# Mutations in a minibinder designed against a Bacteroidota peroxiredoxin

The target was a thioredoxin-dependent peroxiredoxin from a Bacteroidota bacterium.

Target sequence: MSTKLKPGDIAPDFELFDQNLNKFRLGDLINDKPVVIFFYPKDETKICTKEACCFRDKYDEFIKHGVEVIGISCDSVESHQIFSDKHKLPYRILSDREGSVKDAYGVSKVLGIIKGRETFVVNKEGKIIKIYRDAFSGEEHVEQALEALN

Starting binder sequence: SFEGPSRARQIIMIEMAIETTKEELEVQKRYLKDMQEEGMSRKEERRSKREERQIKRELARGKRILAELKAQ

The two are predicted to dock like this:
Amino acid sequence: MSTKLKPGDIAPDFELFDQNLNKFRLGDLINDKPVVIFFYPKDETKICTKEACCFRDKYDEFIKHGVEVIGISCDSVESHQIFSDKHKLPYRILSDREGSVKDAYGVSKVLGIIKGRETFVVNKEGKIIKIYRDAFSGEEHVEQALEALN
Amino acid sequence: SFEGPSRARQIIMIEMAIETTKEELEVQKRYLKDMQEEGMSRKEERRSKREERQIKRELARGKRILAELKAQ
């Protein structure tokens, strides 16, 4: 049973493929730049689409802070490619098909059915500085991530 | 503070989760149909069908949880 992560913890390392079948490894960004990681349940659902599009619409603000934005779901690389192309997402979305990264980050159901939606802000040293959990909000995840960077 | 949601709030949250799970099921069905038309592999087809069945089970479970909460 994984313990919930908290601010101050080291972000678990991982390696996943993005929507263009390129590898992403969190460890490659240590001592380089902060990362915003948003875990969402499924491509193309209403709340997930609003969340992804809001990260897109605010992407320039993350770039001003020198921050990498990545999304993670258990959808396939092909599903992510379709999703990102349709909505013109400028950041990488990573395919966690087995759910192992989701599990390592402790992204779990609430009340037995409410799928986890969680955003982690990781500083350039690899330490988590903010965690926001809200299953039914898309846009608030973006605002909370930006607030942690100021 | 969050001491655990009230019964009324739990009912609302679970109702919202049932609606999002219904949406996930429709998205999964459409994805499977679209990819079958484009020639998805047998392995991916079996995985997609398994995922659809899992969503159906989650939906049924959510409805049972909701019914039990409302019966209290």

All structures and effects on binding were computed predictions, and none was measured.

## T20E

T20, in the binder's first helix, only grazed target I47. Modelling indicated that T20E would probably improve binding. E20 formed a salt bridge with R117 on a target strand, and binder T21 gained a hydrogen bond to target K115. The longer, acidic side chain presumably reached a positive charge that threonine had left unpaired. This variant became the template, the best design so far and the basis for further mutations.

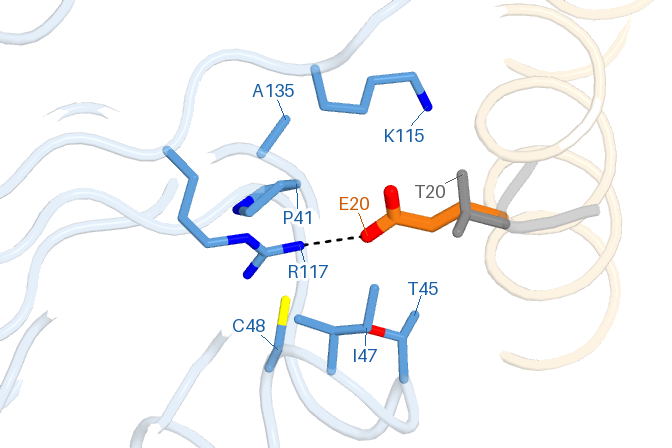
T20E, with the old side chain in gray, the new one in orange and target residues, including I47, K115 and R117, in blue. Here and below, any dashes link polar atoms that lie close in one sampled model; some don't hold up in repeat predictions, and the text doesn't count them.

## K22E

K22, in the first helix, had no persistent contact with the target. K22E was predicted to be neutral and was not kept. E22 also made no lasting contact, which probably explained why charge reversal was tolerated.

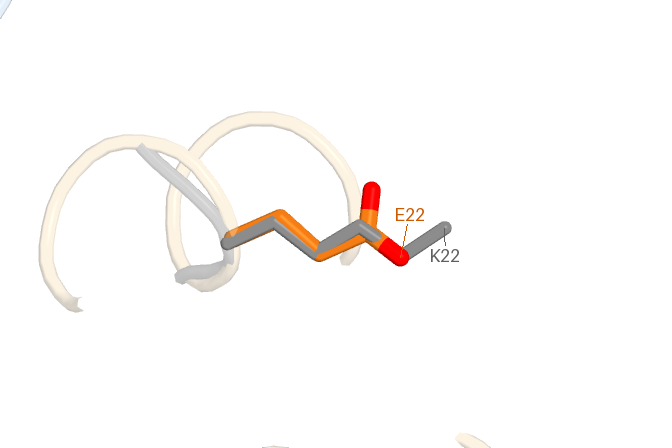
K22E, with no target residue close enough to show.

## E20L and E44Y

Binder E20 paired with target R117, and E44, in the second helix, with target R97. Against the template, E20L with E44Y was predicted to bind far more weakly. L20 lay against target I47 and F136, and Y44 hydrogen-bonded to target E78. These contacts apparently did not make up for the lost salt bridges, although neither mutation was tested alone.

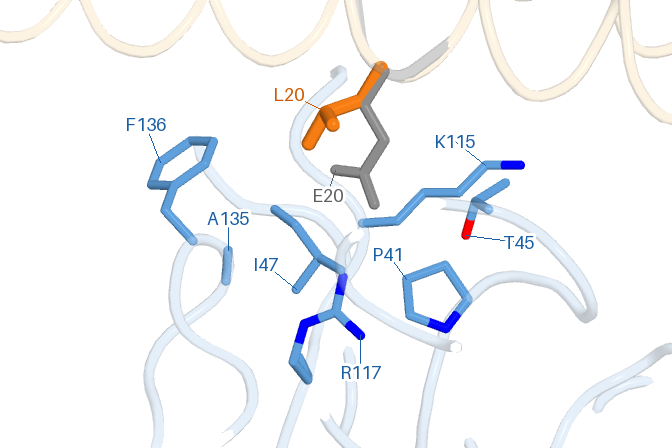
E20L, with target I47, R117 and F136.

## E23S and E58G

In the first helix, E23 rested against target T45 and K46 and hydrogen-bonded to the K46 backbone. In the second, E58 paired with target K109. Once E23S and E58G were introduced, the modelled interaction weakened greatly. S23 hardly reached its former partners, and G58 only brushed target I113. Lost contacts at either position, or glycine's poor helix propensity, could have contributed.

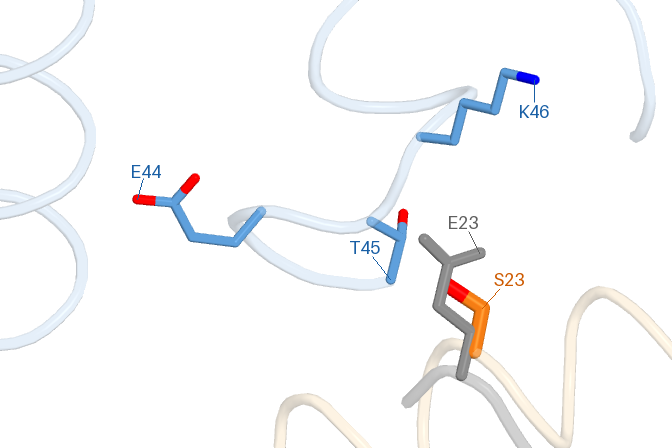
E23S, with target E44, T45 and K46.

## E58Q and I65V

In the binder's second helix, E58 formed a salt bridge with target K109, and I65 touched target G112. Predicted affinity went down with E58Q and I65V. Neutral Q58 only skimmed target K109 and K115, while V65 met target I113. The loss may have come from removing an interaction at position 58 without replacing it, or from the shorter valine.

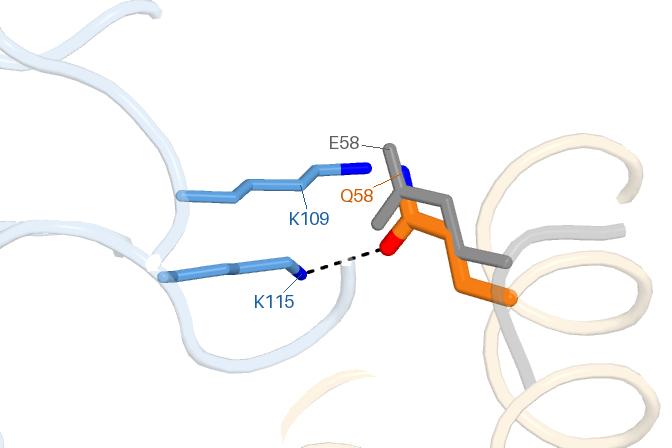
E58Q, with target K109 and K115.

## R61L

R61, in the second helix, sat near the like charge of target K109. As for R61L, the binder was expected to bind about as well as before, and R61 was retained. L61 made only glancing contact with target G112, and removing the apparent repulsion brought no evident benefit.

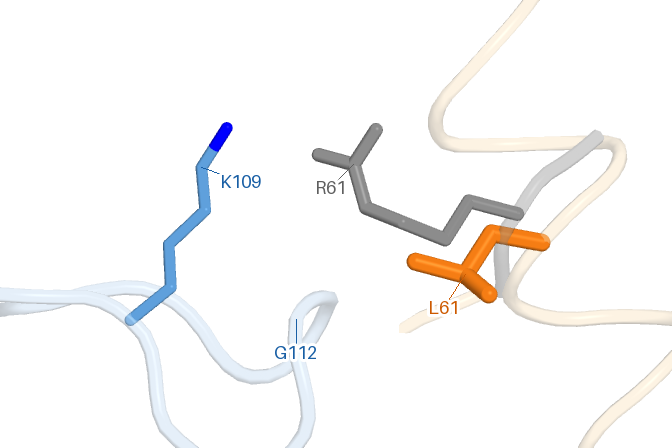
R61L, with target K109 and G112.

## I14M and E44D

I14, in the first helix, contacted target L111 and I113, while binder E44 paired with target R97. Together, I14M and E44D would probably compromise binding, according to the prediction. M14 kept the same hydrophobic partners, but D44 lost contact with the target. Aspartate's shorter reach and weaker helix propensity, or methionine's flexibility, might have been responsible.

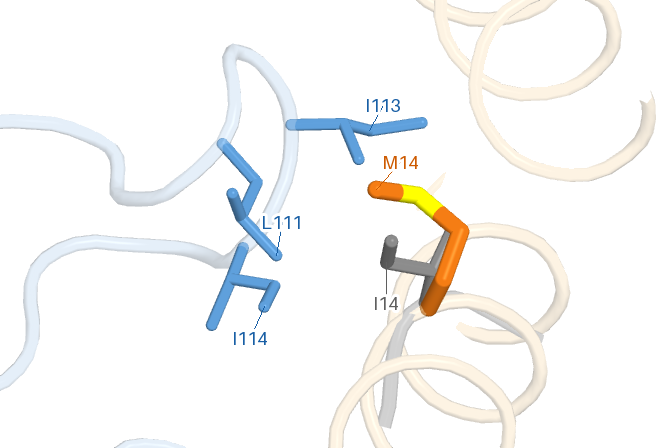
I14M, with target L111, I113 and I114.

## M35Y and G62Y

M35, in the first helix, touched target E78, and G62, in the second, lay just within reach of target I113. Introduced together, M35Y and G62Y were a large setback for predicted binding. Y35 still met E78. Y62 contacted target I113 and I114 and hydrogen-bonded to the I113 backbone, but binder A17 lost I113 and T21 lost its bond to target K115. The ring at position 62 may have displaced this target loop, although its effect was not isolated.

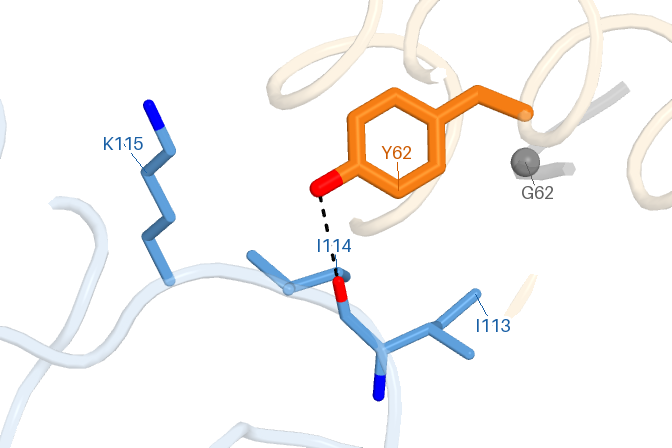
G62Y, with target I113, I114 and K115.

## M13I and E44M

M13, in the first helix, lay against target I114 and F136, and binder E44 paired with target R97. The M13I/E44M variant was computed to be equivalent to the template and was not adopted. I13 preserved both hydrophobic contacts, whereas M44 made no stable contact. The salt bridge from position 44 therefore seemed dispensable, unless M13I had compensated for its loss.

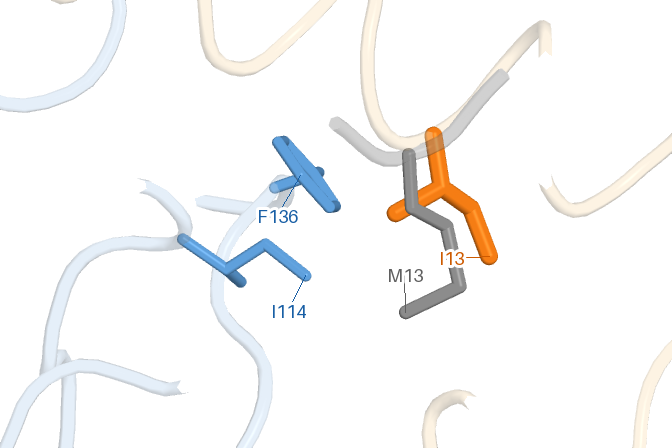
M13I, with target I114 and F136.

## I12E

I12, in the first helix, did not engage the target consistently. With I12E, the modelled interaction persisted essentially unaltered, and the template stood. E12 also stayed clear of the target, which probably let it carry a charge without penalty.

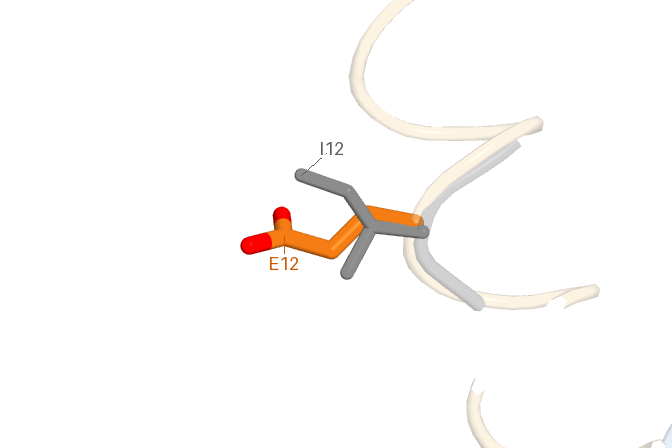
I12E, with no target residue near enough to draw.

## G62W

Binder G62 lightly touched target I113. Predicted affinity for the G62W variant fell sharply. W62 contacted target I114, but binder A17 again lost I113, and Q10 lost target L111. The bulky indole likely took up room that the target loop needed.

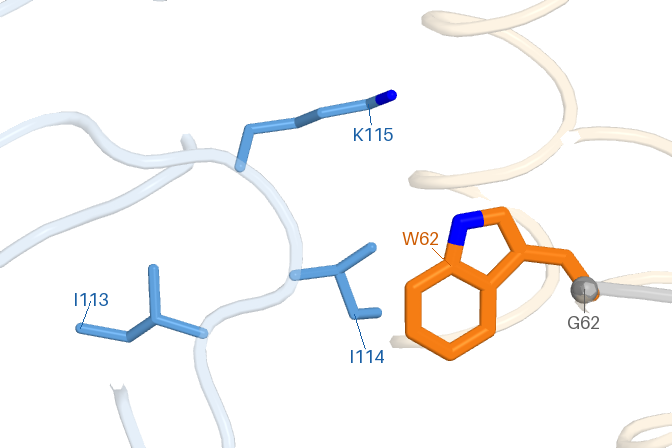
G62W, with target I113, I114 and K115.

## G62V

Binder G62, beside target I113, was next replaced with valine. The binder ended up with much poorer predicted binding. V62 scarcely touched I113, while binder A17, T21 and I65 lost their contacts with target I113, K115 and G112, respectively. All the substitutions at position 62 separated A17 from I113, suggesting that even a modest side chain disturbed the seating of the loop.

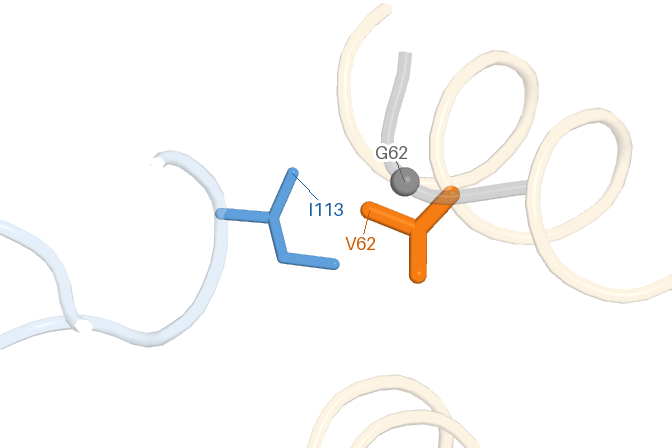
G62V, with target I113.

## E23I

Binder E23 contacted target T45 and K46 and accepted a hydrogen bond from the K46 backbone. E23I was predicted to compromise binding severely. I23 still touched both residues but could not form that bond. The binder's E20 salt bridge to target R117 and T21 hydrogen bond to target K115 also disappeared. Glutamate probably anchored this stretch at the start of a target helix, where backbone amides favor an acidic partner. The short S23 had also lacked this bond.

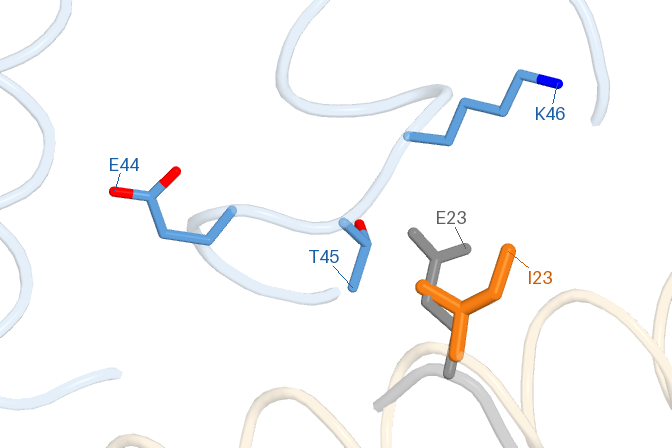
E23I, with target E44, T45 and K46.

## A17V

A17, in the first helix, nestled against target I113 and I114. A17V was a setback for modelled binding. V17 kept I114 but exchanged I113 for target F136, and binder contacts with target L111 and G112 rearranged. The branched side chain was probably too large for the close fit that alanine allowed.

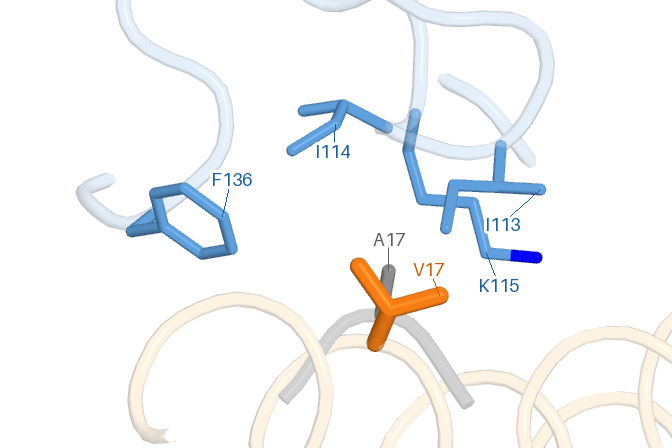
A17V, with target I113, I114 and F136.

## Y31F

Y31, in the first helix, hydrogen-bonded to target S76 and leaned on target S79. Y31F was equivalent to the template in predicted binding and was not carried forward. F31 contacted target E78 and S79, and binder M35 gained target I82. The hydroxyl apparently added little that this packing could not replace.

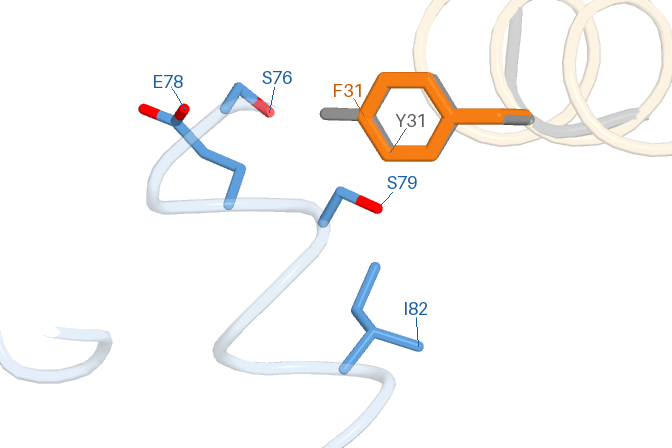
Y31F, with target S76, E78, S79 and I82.

## T21M and E24N

In the first helix, T21 hydrogen-bonded to target K115, while E24 formed a salt bridge with the same lysine and touched target K42. Once T21M and E24N were introduced, the predicted interaction weakened considerably. M21 lay against target I113, which binder I14 and A17 no longer contacted, and N24 retained only K42. Lost polar contacts to K115 or crowding by methionine could each have explained the result.

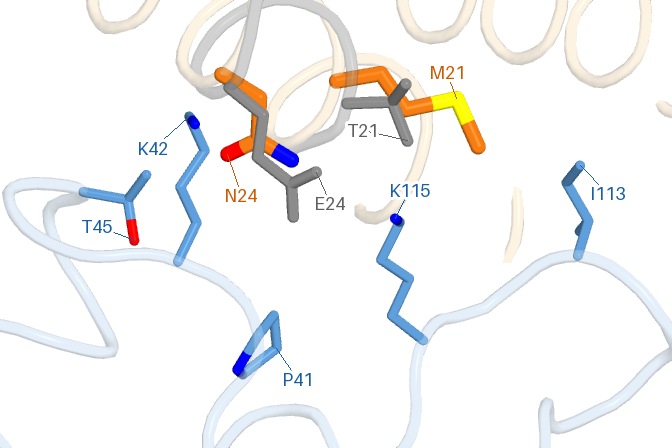
T21M and E24N, with target K42, I113 and K115.

## E58L

Binder E58 paired with target K109. Predicted affinity for the E58L variant stayed about the same, and E58 was kept. L58 rested against target K109 and I113. Nonpolar contact seemed able to replace the salt bridge, whereas glycine and glutamine, each tested with another mutation, had provided little of either.

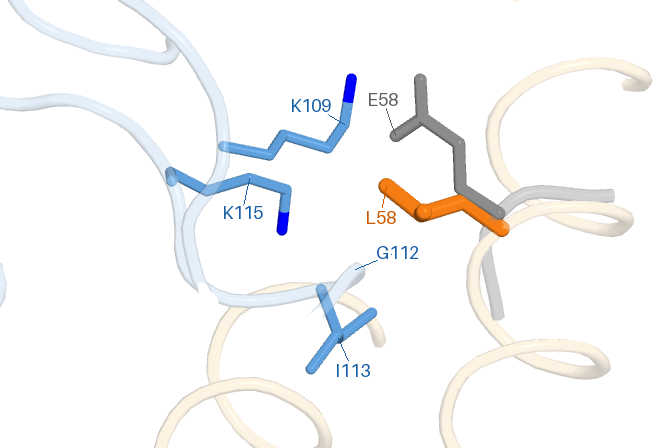
E58L, with target K109, G112, I113 and K115.

## P5K and L32I

Neither P5, in the binder's N-terminal loop, nor L32, in its first helix, had a lasting target contact. With P5K and L32I, the binder was expected to bind better, and this variant became the template. Neither new residue engaged the target, but binder F2 now lay against target L111 and I114, and binder I14 shifted from target I113 to I114. Removing proline may have freed the N terminus to cover this hydrophobic patch, although the mutations were not tested separately.

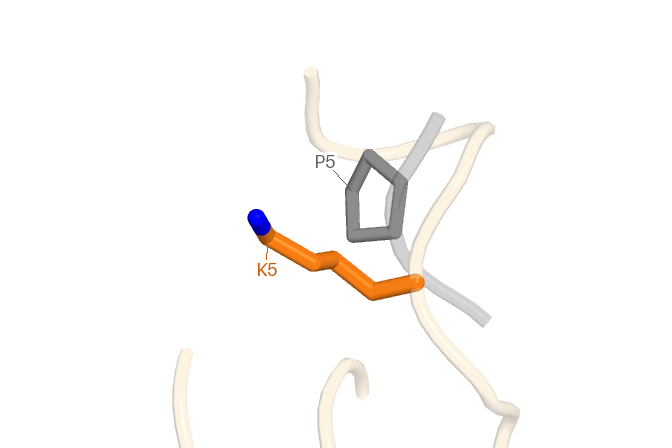
P5K, with no target residue close enough to appear.

## R47F

R47, in the second helix, formed a salt bridge with target E98 and hydrogen-bonded to the backbone of target R97, despite lying close to its like charge. R47F would probably leave binding unchanged, according to the prediction, and was not adopted. F47 lay against both residues. Ring contacts and relief of repulsion may have balanced the lost polar interactions.

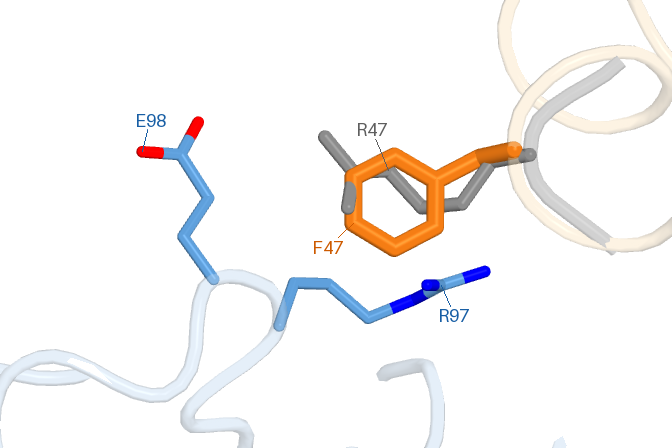
R47F, with target R97 and E98.

## Final design

The best design carried P5K, T20E and L32I. Its interface was modelled with confidence, and its predicted binding was far better than that of the starting binder.

Final binder sequence: SFEGKSRARQIIMIEMAIEETKEELEVQKRYIKDMQEEGMSRKEERRSKREERQIKRELARGKRILAELKAQ

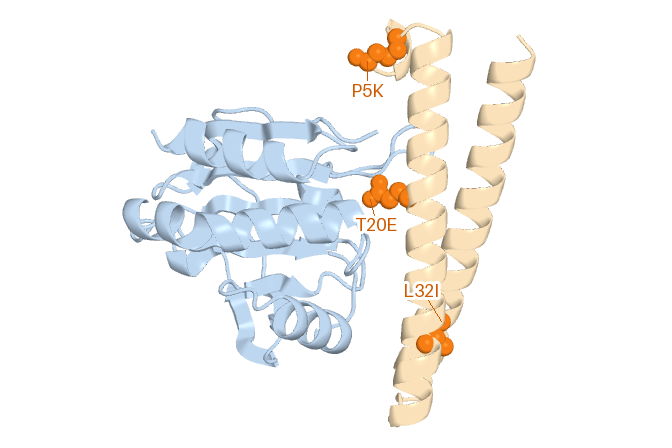
The final complex, with the target in pale blue, the binder in pale orange and the side chains that differ from the start as orange spheres.

## What the predictions favored

The predictions favored a polar core in the binder's first helix: glutamate at position 20 for target R117, glutamate at 23 for the target K46 backbone, and, on the evidence of a double mutation, T21 and E24 for target K115. Beside it, hydrophobic binder residues F2, M13, I14, M16 and A17 covered target L111, I113, I114 and F136. Alanine at binder position 17 and glycine at 62 appeared to leave the room this surface required.

The periphery was more permissive. Predicted binding held with either aromatic residue tested at binder position 31, phenylalanine at 47, leucine at 58 or 61, and glutamate at the noncontacting positions 12 and 22. The changes to avoid were enlarging binder residues 17 or 62 and giving up the core's polar bonds, even in exchange for new hydrophobic contacts.